Biochemist: The target is a DUF538 domain-containing protein from Mesangiospermae: MRFPCSKGKPAKALPDLLREHNLPPGLFPRNITCYEFDESRSKLIVYLPSACEVSFKDSSIIRYATRVKGTLARGKLTGIEGMKTKVLVWVKVTVVSVETYKSDKVWFTAGVKKSRPKDAYEMTRDAVKIEEF

The starting design is a 63-residue minibinder: NPLNPAEDRRFRYLMDIFEALSEDEKRDFHRRLEERYEKASGRRRRLRAVLAADARARLAALQ

The two are predicted to dock like this:
């Protein structure tokens, strides 16, 4: 087990990193512990204090594990581990993507791909602690 | 009694998700549908009953 962010905290806040990659800045909770981004492999790891849940403006709900991993590229976060969303029941999210910078939609792949309003994810929101999953 | 157009779109979406899940995830999905079916009323109860029955049939086919 390696310590989170052993190389120090990144100079850029996570919302700004996401915005640079044309992803909603509020995709992750306001209060993360830190993140690591390996630019050479495009690997993002987001560390959170506890498993938690955020409710968004479109009434969607996302749950986060204490570590959320994925491959971050322009307009997409793929191979996601540690993220679930409620589509009647909790389903693993594997991809979050935006088609173009003009699009008003963000796409979530949880079993199947479906759009949500991008503006629902514009601002970071507080999370509520949940039991680890 | 057939689902109305909105219910039918919701049904198709949820069953597409179900088909994409692993066997363990399908069983968990079905279990949670049964729980929600008992708490639902009106139009939601009808949709969830059809979902639960269809999920059960598809799980039985995996045997």
């Amino acid at each position: 087990m390696r310590f989170p962010c052993s190389k120090g905290k990144p100079a850029k806040a996570l919302p700004d990193l996401l915005r640079e990659h044309n992803l909603p800045p509020g995709l992750f909770p306001r209060n993360i512990t830190c993140y690591e981004f390996d630019e050479s492999r495009s690997k993002l790891i987001v560390y959170l204090p506890s498993a938690c849940e955020v409710s968004f403006k479109d009434s969607s709900i996302i749950r986060y594990a204490t570590r959320v991993k994925g491959t971050l590229a322009r307009g997409k976060l793929t191979g996601i581990e540690g993220m679930k969303t409620k589509v009647l029941v909790w389903v693993k999210v594997t991809v979050v993507s935006v088609e173009t910078y003009k699009s008003d939609k963000v796409w979530f792949t949880a079993g199947v791909k479906k759009s949500r309003p991008k503006d629902a994810y514009e601002m970071t929101r507080d999370a509520v602690k949940i039991e680890e999953f | 009694n057939p689902l109305n157009p909105a219910e039918d779109r919701r049904f198709r979406y949820l069953m597409d998700i179900f088909e994409a899940l692993s066997e363990d995830e399908k069983r968990d999905f079905h279990r949670r549908l049964e729980e929600r079916y008992e708490k639902a009323s009106g139009r939601r109860r009808r949709l969830r009953a059809v979902l639960a029955a269809d999920a059960r049939a598809r799980l039985a086919a995996l045997q």

How does it sit on the target?

Structural biologist: Every structure here is a computed model, and every binding outcome is a prediction drawn from those models rather than a measurement. The binder has three helices and covers a patch of target strands and loops, K86 to K92 and G111 to K114. On helix 1, Y13, L14, I17 and A20 together cover the target's V87, L88, V91, G111, V112 and K114. On helix 2, F29 and R32 rest on target V89, while L33 and R36 meet target L88, as does R48 from helix 3.

Biochemist: Binder E25, on helix 2, only grazes target K92. In what direction, if any, would E25Q move binding?

Structural biologist: Downward, by prediction, so the starting design stays. This candidate can't be placed reliably on the target. Glutamine keeps the length but drops the negative charge, which may be useful near that lysine.

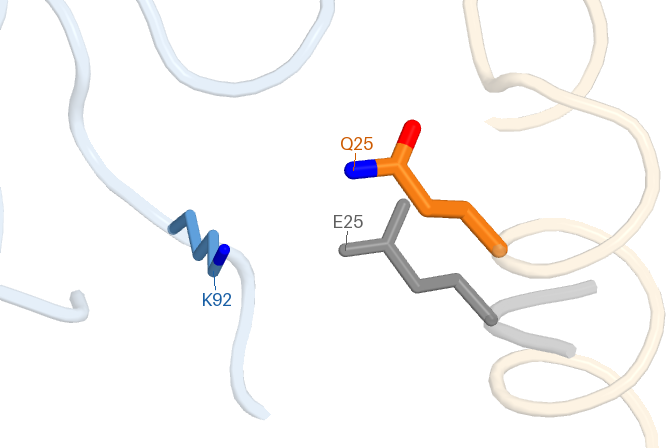
E25Q beside target K92, with the old side chain in gray, the new one in orange and target residues in blue. Throughout, dashed lines are the polar contacts of just the one model drawn; only those that persist from model to model count as bonds in the text.

Biochemist: Binder R32 leans on target V89. I'm worried R32F might wreck binding. Should I be?

Structural biologist: Yes, to a degree: binding is predicted to worsen. The pose becomes uncertain, so I can't name new contacts. Despite the neighboring valine, this position may prefer a polar tip.

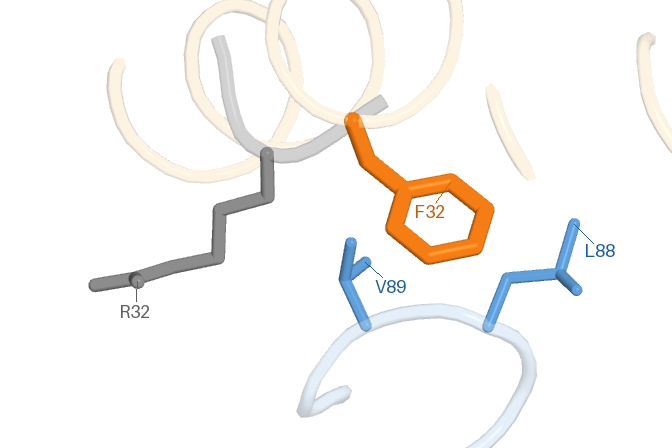
R32F with target L88 and V89.

Biochemist: Binder R36 lies against target L88, hydrogen-bonds to its backbone and sits close to target K86. Quick check on R36E: gain, loss or wash?

Structural biologist: A large predicted gain, making this the best design so far, and E36 carries forward. The glutamate only brushes target L88 and V89. Removing a positive charge beside K86 probably relieves enough repulsion to outweigh the lost hydrogen bond and packing.

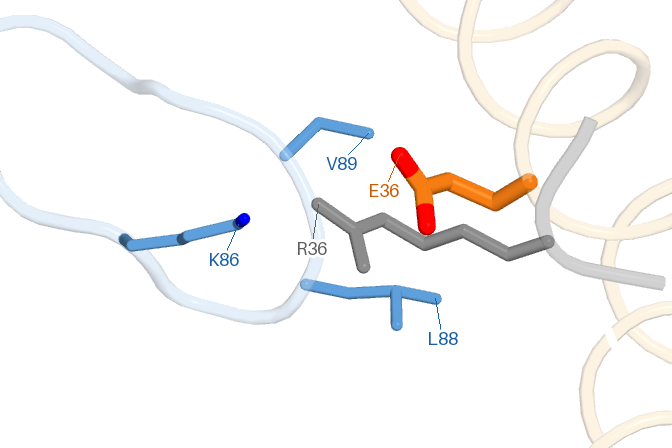
R36E with target K86, L88 and V89.

Biochemist: In that design, Y13 on helix 1 contacts target V87, V112 and K114. How would you characterize the outcome of Y13E?

Structural biologist: Severely impaired binding is predicted, with no dependable pose. An acid might look suited to K114, but it likely can't replace the ring's cover over the valines.

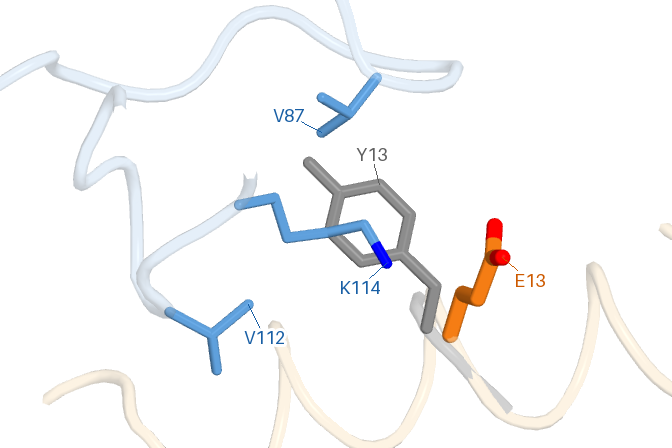
Y13E with target V87, V112 and K114.

Biochemist: Y13W offers those same target residues a larger ring. Which way does binding move, if at all?

Structural biologist: Sharply downward in the prediction. The placement is too uncertain to read contacts from, but the indole may be too bulky for the space tyrosine occupies.

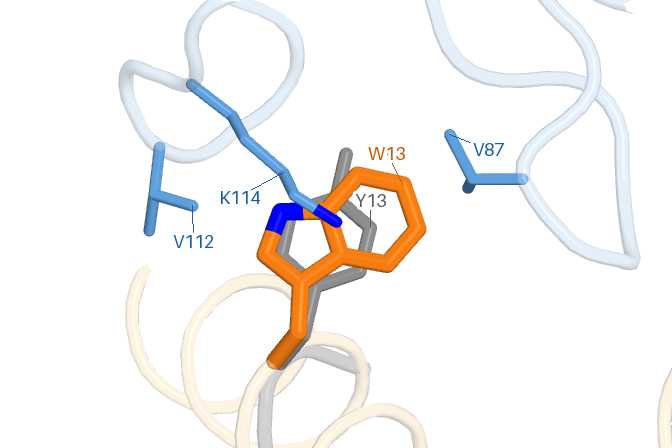
Y13W laid onto the earlier design's pose, with target V87, V112 and K114.

Biochemist: Next door, binder L14 nestles against target V87 and L88. Should I worry about L14S?

Structural biologist: Yes, binding is expected to be much weaker, and no trustworthy pose emerges. A small, polar serine presumably leaves those hydrophobic side chains poorly covered.

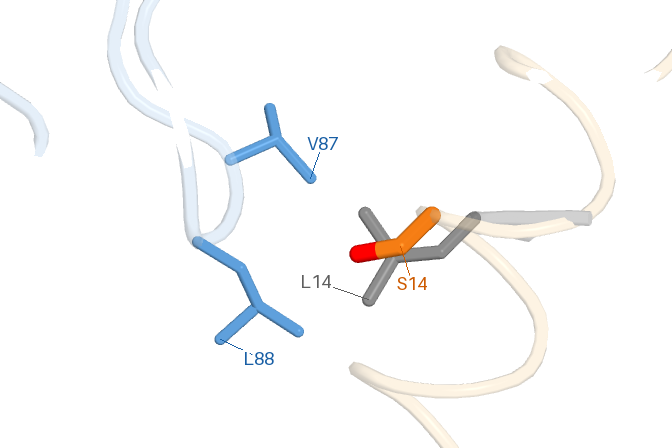
L14S with target V87 and L88.

Biochemist: Back to binder Y13, against target V87, V112 and K114. Is Y13F a gain, a loss or a wash?

Structural biologist: A predicted loss. Phenylalanine reaches the same residues, so the contacts don't explain it. The only chemical difference is the hydroxyl, which suggests that it contributes something beyond the ring's packing.

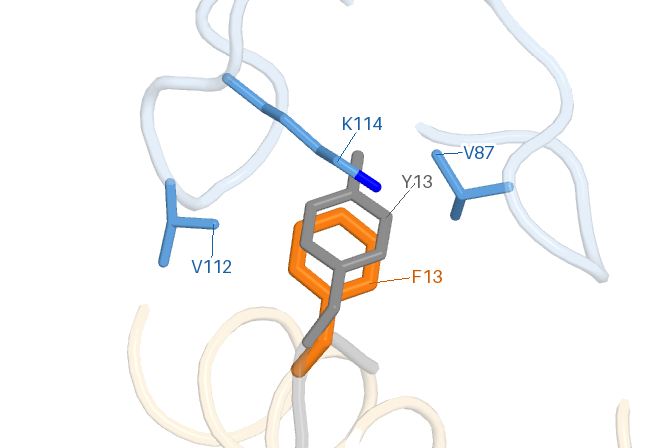
Y13F with target V87, V112 and K114.

Biochemist: Binder R10, on helix 1, skims target V87 and L88. Describe the outcome of R10K.

Structural biologist: Predicted binding is essentially unchanged, and R10 stays. Lysine makes only glancing contact with L88. Exchanging one positive side chain for another at the rim probably alters little.

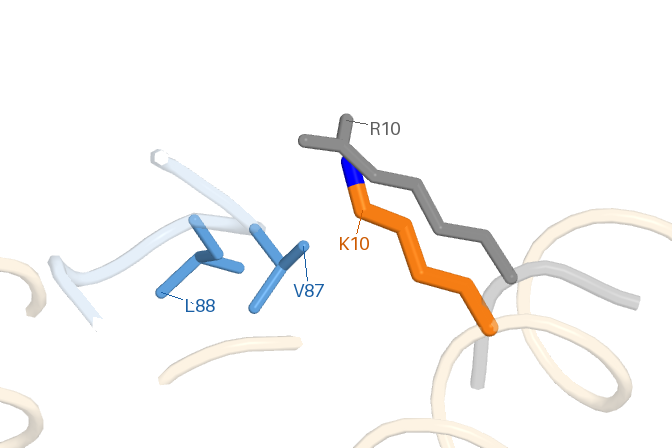
R10K with target V87 and L88.

Biochemist: L14A keeps the binder position facing target V87 and L88 nonpolar. Where does that take binding?

Structural biologist: Far downward, according to the prediction. Alanine still meets L88 but loses V87. Elsewhere, binder L33 picks up target V89 and E36 forms a salt bridge with target K86, while R32 comes near the similarly charged target K84. Taken with serine, this suggests that leucine's reach matters, and that being nonpolar isn't enough.

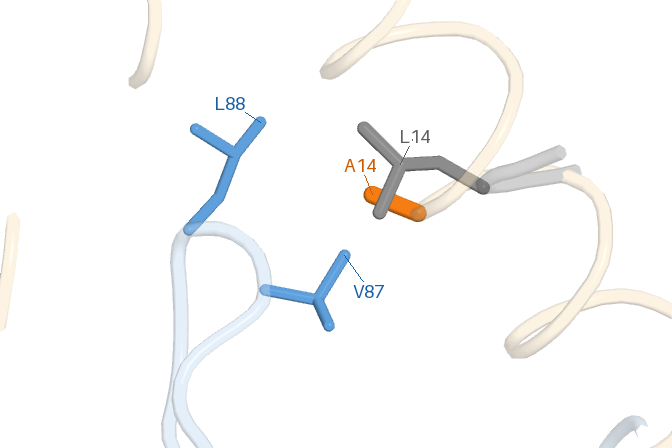
L14A with target V87 and L88.

Biochemist: Binder L21, in the loop after helix 1, hardly reaches target G111. Is L21F cause for concern?

Structural biologist: Yes, predicted binding falls steeply. The ring settles on target V91, and binder I17 loses its own contact with that valine. The newcomer may be displacing a better-fitting partner.

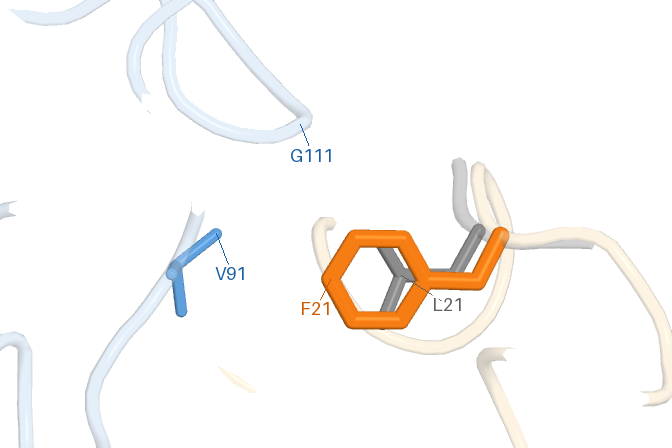
L21F with target V91 and G111.

Biochemist: And L21Y, replacing that same leucine near target G111: gain, loss or wash?

Structural biologist: A large computed loss. Tyrosine only grazes target V91 and K92. Binder I17 gives up target V87 for A110, and R32 comes off target V89, although R10 gains target L88 and E36 gains V89. Both aromatic replacements seem to disturb the packing around I17.

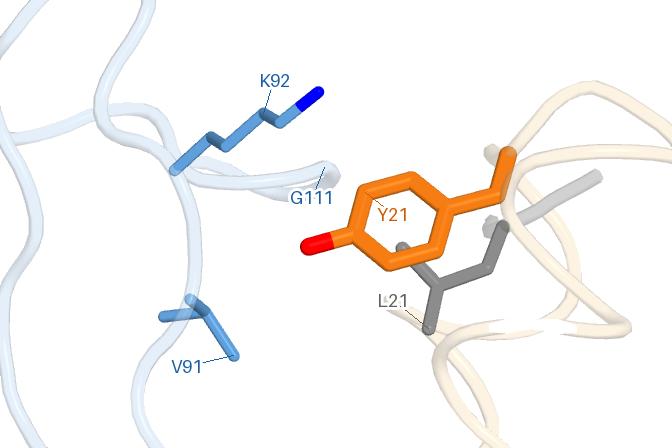
L21Y with target V91, K92 and G111.

Biochemist: Y13M puts a flexible hydrophobic chain where the binder's tyrosine meets target V87, V112 and K114. What is the outcome?

Structural biologist: Greatly impaired binding is predicted, with the pose left unresolved. Across these replacements, a ring of tyrosine's size appears to matter more than hydrophobicity alone.

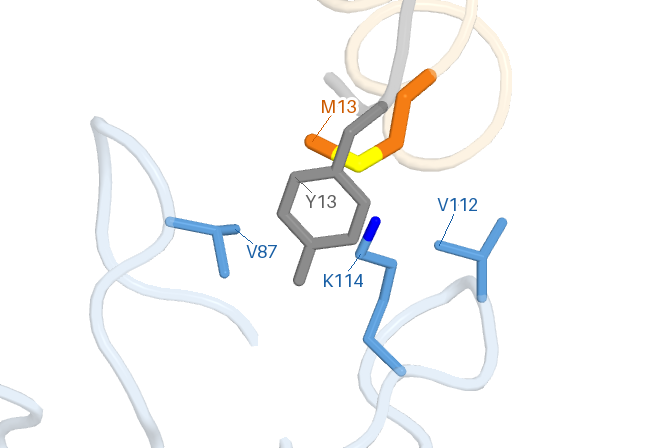
Y13M with target V87, V112 and K114.

Biochemist: In the best design so far, binder E25 has no consistent contact with the target. In what direction would E25D move binding?

Structural biologist: Upward, by prediction, so D25 joins E36 in the best design so far. Aspartate forms a salt bridge with target K92, although binder R32 now sits near the positive target K84. The shorter side chain probably holds its charge in a better position, with less flexibility to give up.

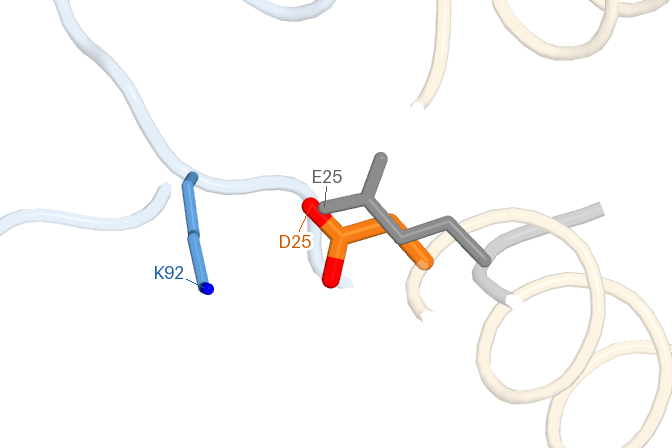
E25D with target K92.

Biochemist: Binder F29, on helix 2, now covers target V89 and V91. Should I be nervous about F29Y?

Structural biologist: Yes, modeled binding is much worse. Tyrosine retains both valines, and binder R10 even gains a hydrogen bond to the backbone of target V87, so the contacts don't account for the drop. One possibility is the cost of burying a hydroxyl among nonpolar groups.

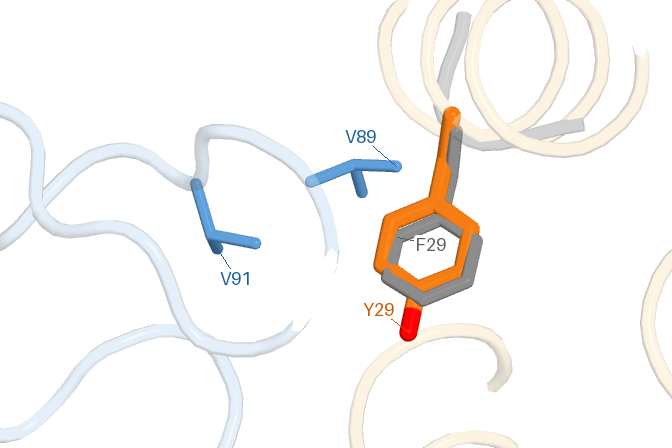
F29Y with target V89 and V91.

Biochemist: Binder D16, on helix 1, lightly touches target V112. Does D16F come out as a gain, a loss or a wash?

Structural biologist: A heavy predicted loss, with no reliable placement to inspect. The ring may crowd the interface edge, or the negative charge may be missed at this lysine-bordered site.

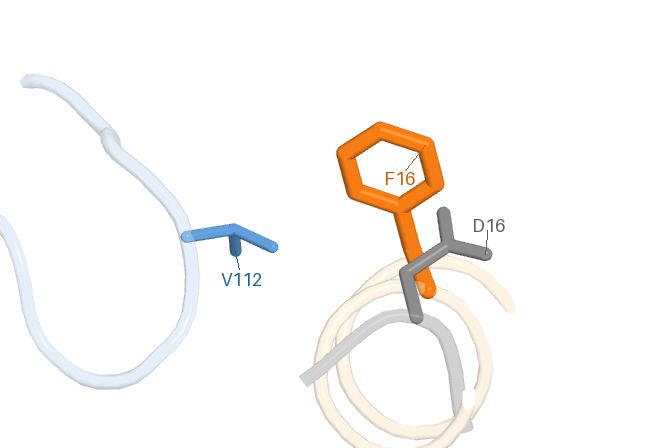
D16F with target V112.

Biochemist: Binder R32 rests on target V89, with its charge near target K84. Characterize the outcome of R32Q.

Structural biologist: Greatly improved binding is predicted, and Q32 is carried forward with D25 and E36 as the best design so far. Glutamine keeps V89, adds contact with target W90 and hydrogen-bonds to the W90 backbone. The neutral amide likely helps both by removing repulsion and by pairing with the target strand.

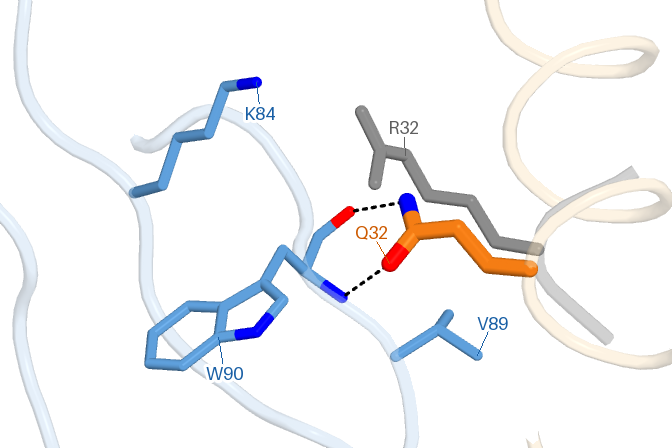
R32Q with target K84, V89 and W90.

Biochemist: Binder A20, at the end of helix 1, sits against target G111. Does A20N shift binding either way?

Structural biologist: It stays about level in the prediction, so A20 is retained. Asparagine contacts both G111 and V112 of the target. There seems to be room for it, but little to earn from the extra contact.

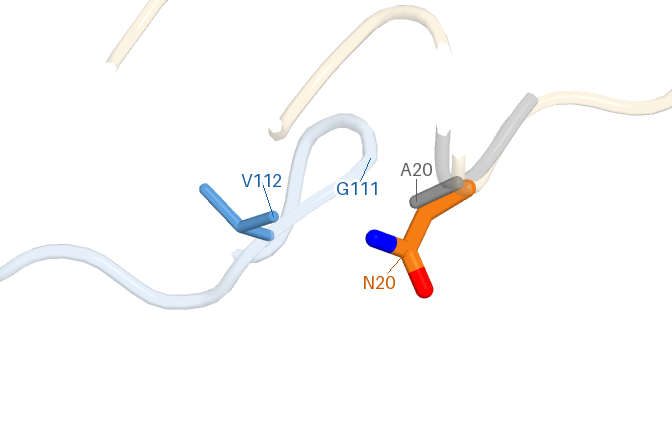
A20N with target G111 and V112.

Biochemist: Binder Q32 has target V89 and W90, plus that backbone hydrogen bond. Should Q32I worry me?

Structural biologist: Yes, binding is predicted to worsen greatly. Isoleucine keeps only V89, and its side chain cannot hydrogen-bond. The binder also loses the D25 salt bridge to target K92, the F29 contact with V91 and the L33 contact with V89. I infer that glutamine helps hold helix 2 in register.

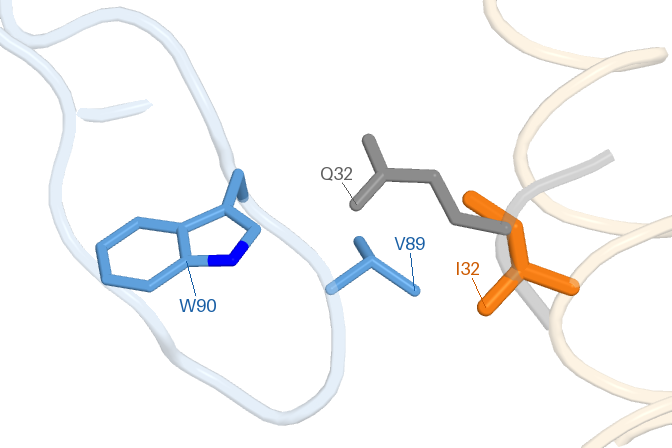
Q32I with target V89 and W90.

Biochemist: Which candidate ranks highest overall?

Structural biologist: The one with the mutations E25D, R32Q and R36E: NPLNPAEDRRFRYLMDIFEALSEDDKRDFHRQLEEEYEKASGRRRRLRAVLAADARARLAALQ

It is predicted to bind far better than the starting design, and its interface is modeled with confidence.

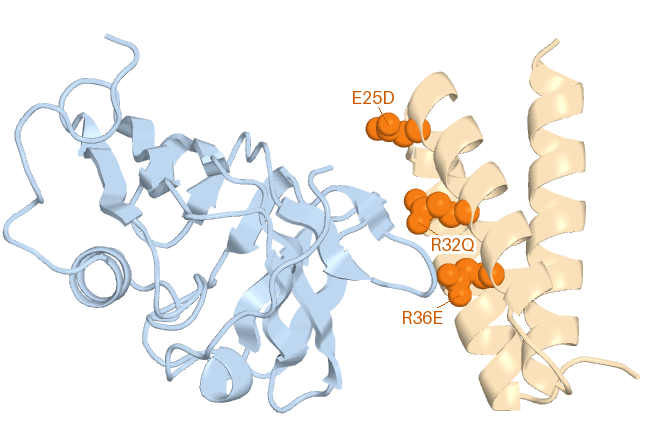
The whole final complex, with the target in pale blue, the binder in pale orange and side chains that differ from the start as orange spheres.

Biochemist: So what does this target want from a binder?

Structural biologist: The predictions favor a closely fitted hydrophobic center. Binder Y13, L14 and I17 cover target V87, L88, V91 and V112, while F29 and L33 gather on target V89, with A20 on target G111 and R48 on L88. Among the residues compared, position 13 does best with tyrosine, 14 with leucine and 29 with phenylalanine.

Around that center, they favor side chains suited to the target's lysines and backbone: a short acid at binder position 25 for K92, glutamate over arginine at 36 near K86, and a neutral amide at 32 for the W90 backbone.

They disfavor arginines close to the target's lysines, hydrophobic replacements at binder position 32, smaller residues at 14, aromatic rings at 16 or 21, and an added hydroxyl at 29. Positions 10 and 20 tolerate the modest changes tried. Extra contacts alone are a poor guide, since several candidates gain some and are still predicted to bind much worse.